The target is the ribosomal silencing factor RsfS from Porphyromonas.

Target sequence: MTTSTTTHERTEALVHSIVEGLRAKKGHAITILDLHRLHDRPTDYMIIAESNSPTGISTLEESVREVVEEQAGERPIRVHKGSGEWIAMDYVDAMVHLFTPELRTFYHLEQMWEDADMTRLEDEA

Starting binder sequence: MRLSEPLLRFQIVINEVMLDGLEQMPPSPRLSPASLRARIAILRRVIKRARRQLAEAERRRRAR

Every structure and outcome here comes from computation, not from experiment.

If we make Ile42Met in the binder's second helix, it is predicted to bind about equally well. Isoleucine touches the target's Asp40, and methionine also reaches Arg41 and Pro42. Contacts elsewhere disappear, including a salt bridge from binder Arg39 to target Asp44, perhaps offsetting the gain. The starting design remains our parent sequence.

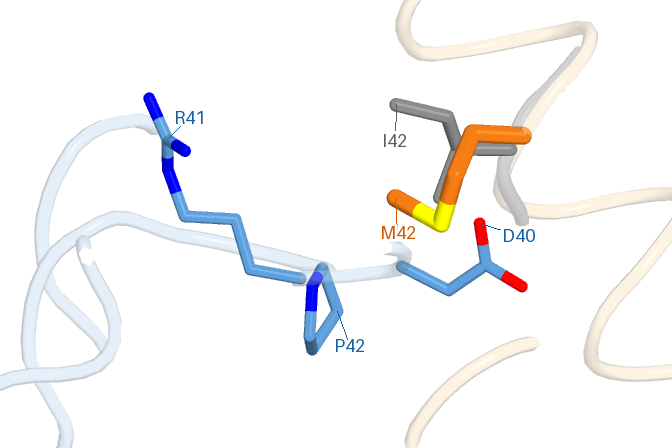
Ile42Met beside target Asp40, Arg41 and Pro42, with the old side chain gray, the new one orange and target residues blue. Dashes in these pictures mark polar contacts in a single prediction; the text follows the consensus of the predictions, so the two can differ.

Relative to the parent sequence, Met18Ser, in the first helix, is predicted to bind worse. Methionine lies against the target's Pro42 and Met95, whereas serine hydrogen-bonds to Asp90 instead. That bond apparently cannot replace the fit of a long, nonpolar side chain.

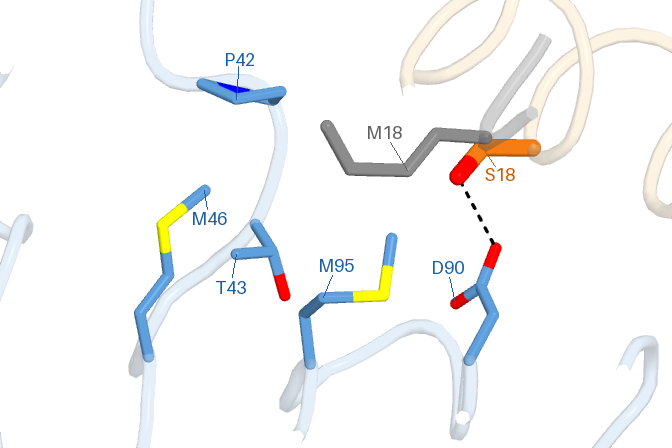
Met18Ser with target Pro42, Asp90 and Met95.

If Phe10Tyr and Leu22Val were made together, predicted binding would be essentially untouched. Binder Phe10 sits among the target's Trp86, Phe99, Tyr107, Leu109 and Met112. Tyrosine leaves Tyr107 but hydrogen-bonds to His97. At binder position 22, leucine meets target Val92, while valine only grazes Ile77. The swaps may each be neutral, or may cancel.

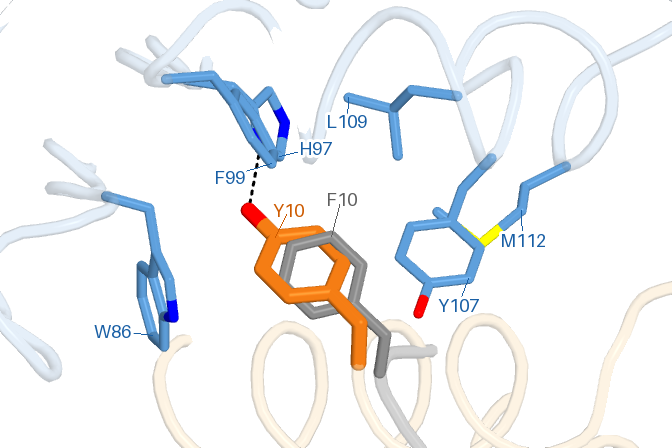
Phe10Tyr with target Trp86, His97, Phe99 and Tyr107.

Consider Leu43Trp, in the second helix, which worsens predicted binding. Leucine rests on the target's Pro42, and tryptophan extends to Met46 and Met95. But the whole binder shifts, rearranging the first helix's contacts, so the ring is probably too bulky here.

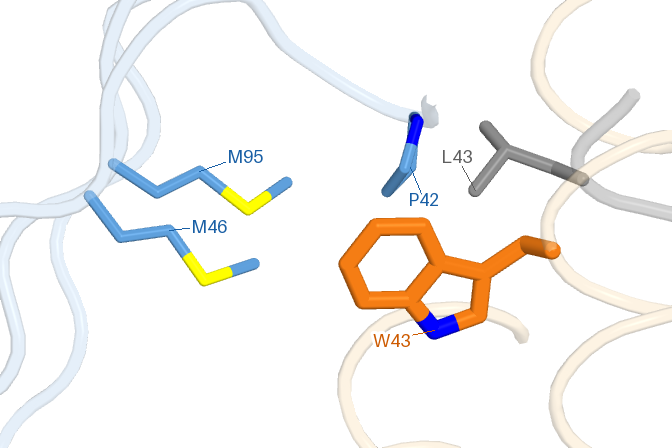
Leu43Trp with target Pro42, Met46 and Met95.

The variant Arg39Ser is predicted to reduce affinity sharply. This second-helix arginine forms salt bridges with the target's Asp44 and Asp93 and hydrogen-bonds to the backbone of Val92. Serine has neither that charge nor that reach, which may be why no reliable complex emerges.

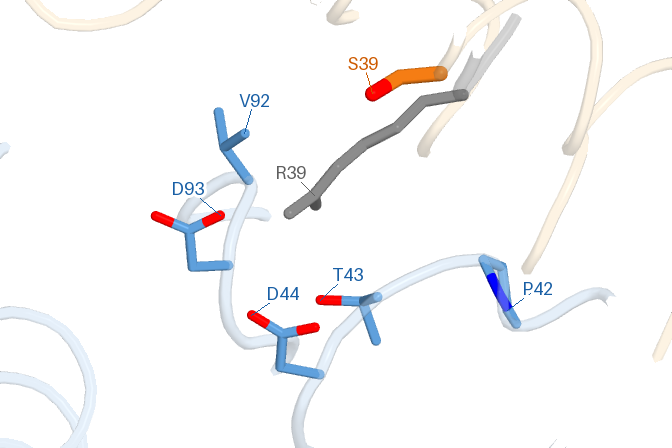
Arg39Ser with target Asp44, Val92 and Asp93.

If we make Phe10Val, the binder is expected to bind about as well as before. Valine keeps only the target's Trp86 and Tyr107, but binder Pro6 now reaches Tyr107 and binder Leu7 reaches Leu109. The neighbors seem to compensate, making the aromatic ring dispensable.

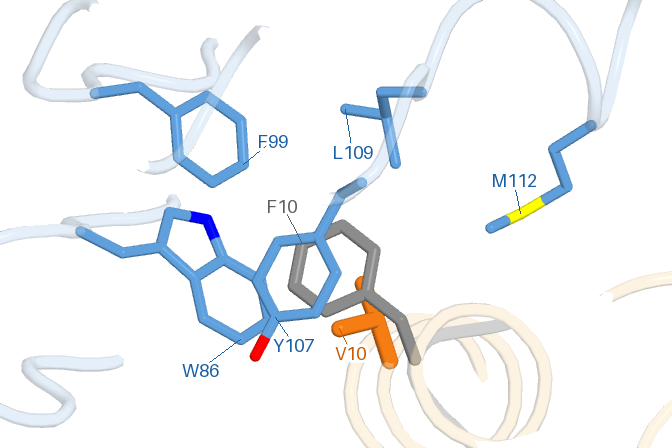
Phe10Val with target Trp86, Phe99, Tyr107, Leu109 and Met112.

Against the parent sequence, Met1Pro is predicted to bind better. At the tip of the binder's opening loop, methionine contacts target Glu114, which proline merely brushes. The contacts don't explain the gain. This variant becomes the parent sequence.

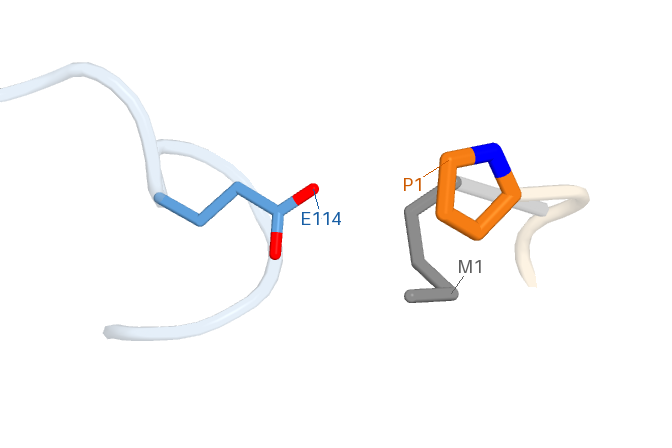
Met1Pro beside target Glu114.

If Arg39Tyr were made, predicted binding would be severely compromised. In the parent sequence, arginine bonds to the target's Asp93 and the Val92 backbone; with tyrosine, the binder has no dependable placement. Both a small and a large uncharged replacement now fare badly, suggesting that the positive charge matters.

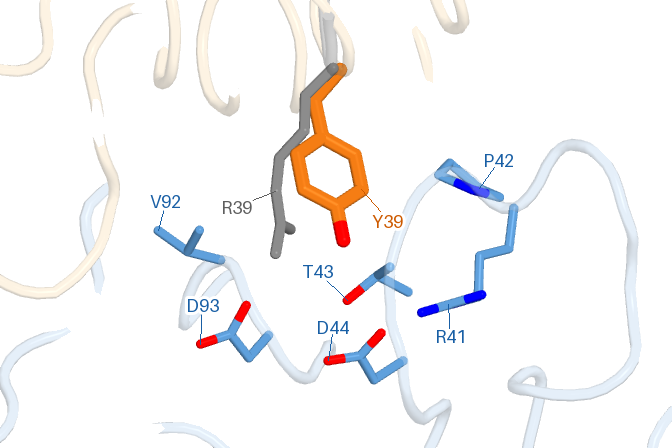
Arg39Tyr, laid onto the earlier design's pose, with target Asp44, Val92 and Asp93.

Consider Val13Phe, in the first helix, which weakens binding in the model. Valine touches the target's Trp86, and phenylalanine adds His80, but binder Val17 loses target Met95. The ring may crowd the next turn of the helix out of place.

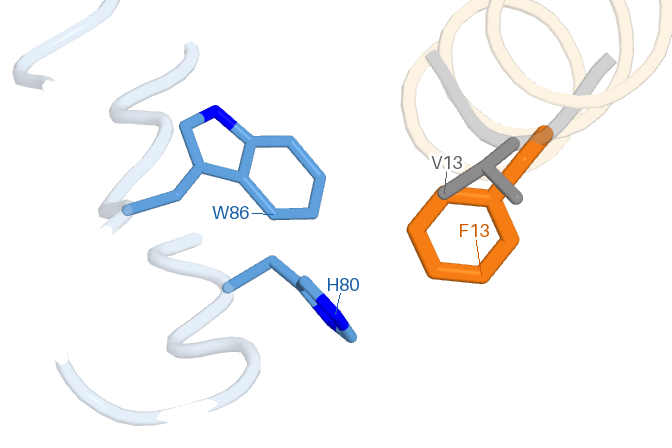
Val13Phe with target His80 and Trp86.

The variant Met18Leu falls in the strongly affinity-reducing class, by prediction. In the parent sequence, methionine nestles among the target's Pro42, Thr43, Met46 and Met95. Leucine is also hydrophobic, yet yields no credible complex. With serine worse too, this site seems to need methionine's flexible, unbranched shape.

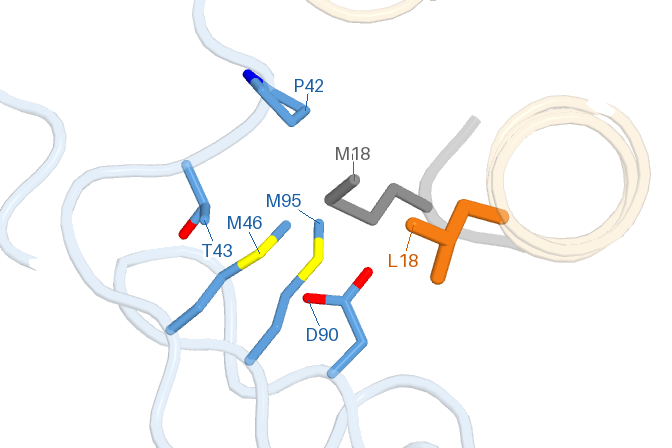
Met18Leu with target Pro42, Thr43, Met46 and Met95.

If we make Leu43Lys, the binder is predicted to bind far worse. Lysine keeps leucine's contact with target Pro42 and hydrogen-bonds to its backbone. However, binder Val17 loses target Met95, and binder Arg39 loses its bond to the target's Val92 backbone. Like tryptophan, lysine appears to unsettle its surroundings where compact leucine fits.

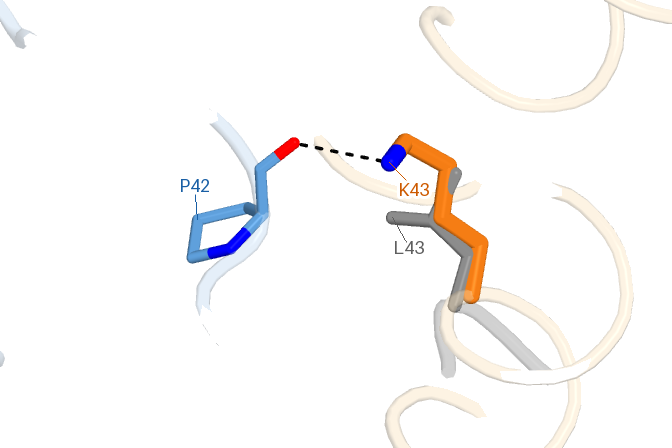
Leu43Lys beside target Pro42.

Relative to the parent sequence, Ile14Phe with Met18Val is expected to bind much worse. Binder Ile14 lies against the target's Trp86, Met95, His97 and Trp113, one helical turn from binder Met18. With both replaced, no convincing arrangement is found. Losing the methionine could be enough, so we cannot judge phenylalanine separately.

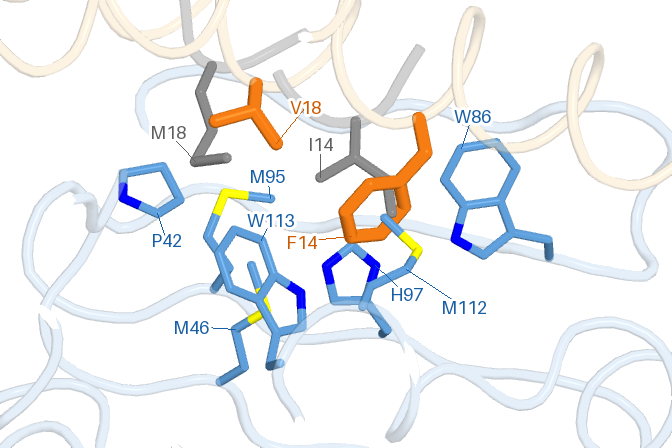
Ile14Phe and Met18Val with target Pro42, Trp86, Met95 and His97.

If Val17Pro were made, modelled binding would suffer greatly. Valine touches the target's His80 and Met95. Proline keeps His80 and gains a backbone hydrogen bond to Arg78, but binder Ile14 loses target Met95, and binder Met18 loses target Pro42 and Thr43. Proline lacks the amide hydrogen a helix relies on, so it probably distorts this stretch.

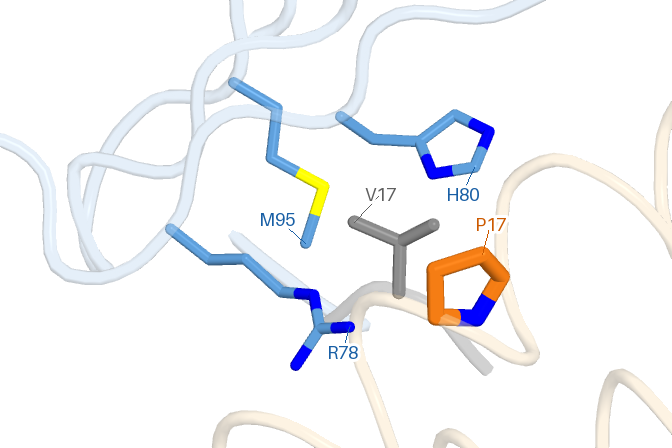
Val17Pro with target Arg78, His80 and Met95.

Consider Gln11Asn, in the first helix, which improves predicted binding. Both amides touch the target's Met112. Meanwhile binder Ile14 loses target Trp86 and binder Arg39 loses its backbone hydrogen bond, so the contacts offer no clear reason for the improvement. We carry this swap into the parent sequence.

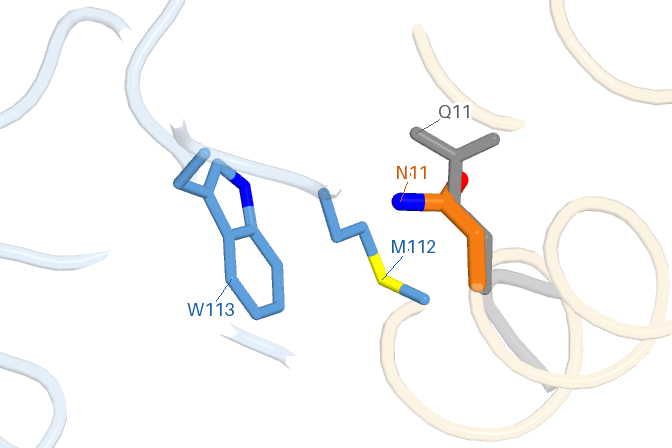
Gln11Asn with target Met112 and Trp113.

The variant Phe10Asp with Leu22Thr is computed to reduce affinity greatly. Phenylalanine's contacts around target Trp86 and leucine's with target Val92 give way to a binder with no trustworthy position. Burying a negative charge among nonpolar side chains is a plausible cause, though the threonine could contribute.

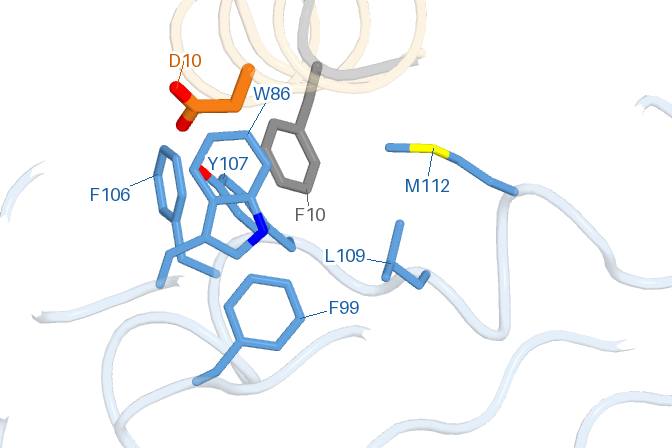
Phe10Asp with target Trp86, Phe99, Tyr107, Leu109 and Met112.

If we make Asn11Asp, the binder is predicted to bind worse. Aspartate still touches target Met112, and the contacts lost with Gln11Asn even return. Since the two side chains are similar in shape, the likely problem is a charge beside the nonpolar methionine.

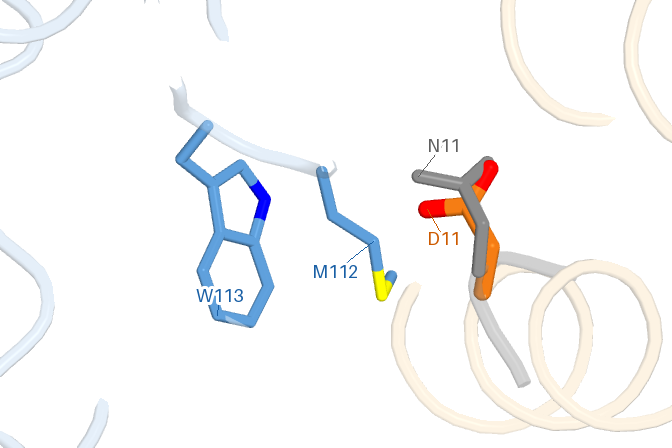
Asn11Asp with target Met112 and Trp113.

Compared with the parent sequence, Phe10Leu with Val17Leu is predicted to bind better. Binder Leu10 keeps only the target's Trp86 and Tyr107, and binder Leu17 keeps His80 but not Met95. Around them, the binder's Pro6, Leu7 and Ile14 gain the target's Tyr107, Leu109 and Trp86, respectively, though other contacts lapse. Leucine favors helices, and this one may settle more comfortably, but neither swap can take the credit alone. Both join the parent sequence.

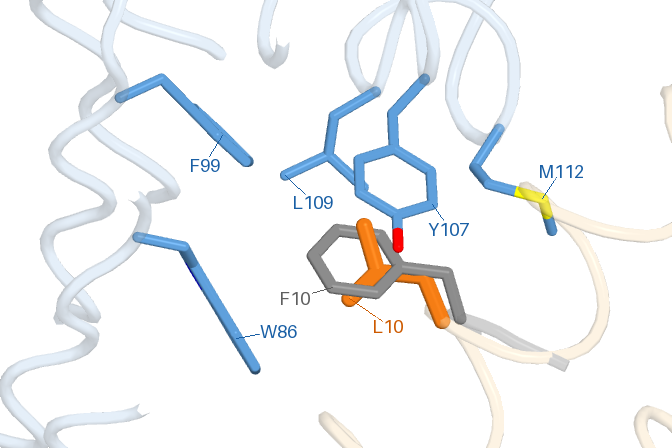
Phe10Leu with target Trp86, Phe99, Tyr107, Leu109 and Met112.

If Leu7Arg were made, in the first helix, predicted binding would be compromised. Leucine lies against the target's His108, Leu109 and Met112. Arginine retains Met112, touches Tyr107, and hydrogen-bonds to Gln111 and the backbones of Phe106 and Tyr107, while binder Pro6 loses target Tyr107. The new polar bonds apparently don't repay the lost nonpolar fit.

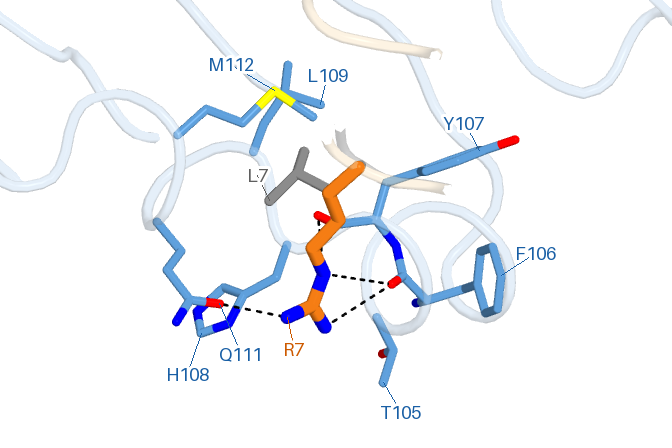
Leu7Arg with target Phe106, Tyr107, Leu109, Gln111 and Met112.

The best design, then, carries Met1Pro, Phe10Leu, Gln11Asn and Val17Leu. It is predicted to bind far better than the starting design, with a confidently modelled interface.

Final binder sequence: PRLSEPLLRLNIVINELMLDGLEQMPPSPRLSPASLRARIAILRRVIKRARRQLAEAERRRRAR

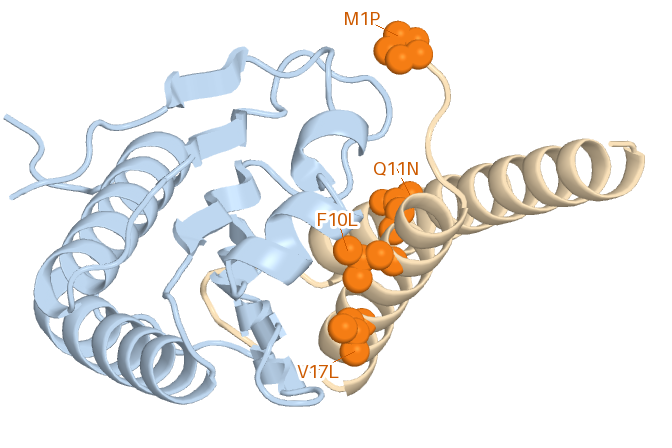
The whole final complex, with the target pale blue, the binder pale orange and side chains that differ from the start as orange spheres.

So what does this target want? The predictions favor a largely nonpolar first helix against the target's Trp86, Met95 and the stretch from Phe106 to Met112. On the binder, that means leucine at 7, valine rather than phenylalanine at 13, isoleucine retained at 14, and especially methionine at 18. Position 10 accepts several uncharged, hydrophobic side chains, with the best result coming from leucines at both 10 and 17. Asparagine is favored at 11, as is proline at 1, for reasons that remain unclear.

On the binder's second helix, the predictions favor Arg39 facing target Asp93 and a compact Leu43 against target Pro42. Further salt bridges join binder Asp20 to target Arg78, binder Arg30 to target Glu74 and Asp93, and binder Arg45 and Arg49 to target Asp40, although no variant tests them.

The predictions argue against replacing binder Met18 or Arg39, against proline at 17, against large rings at 13 or 43, and against charges at 7, 11, 43 and probably 10. In these models, an extra contact or hydrogen bond is a poor trade when it disturbs the fit around it.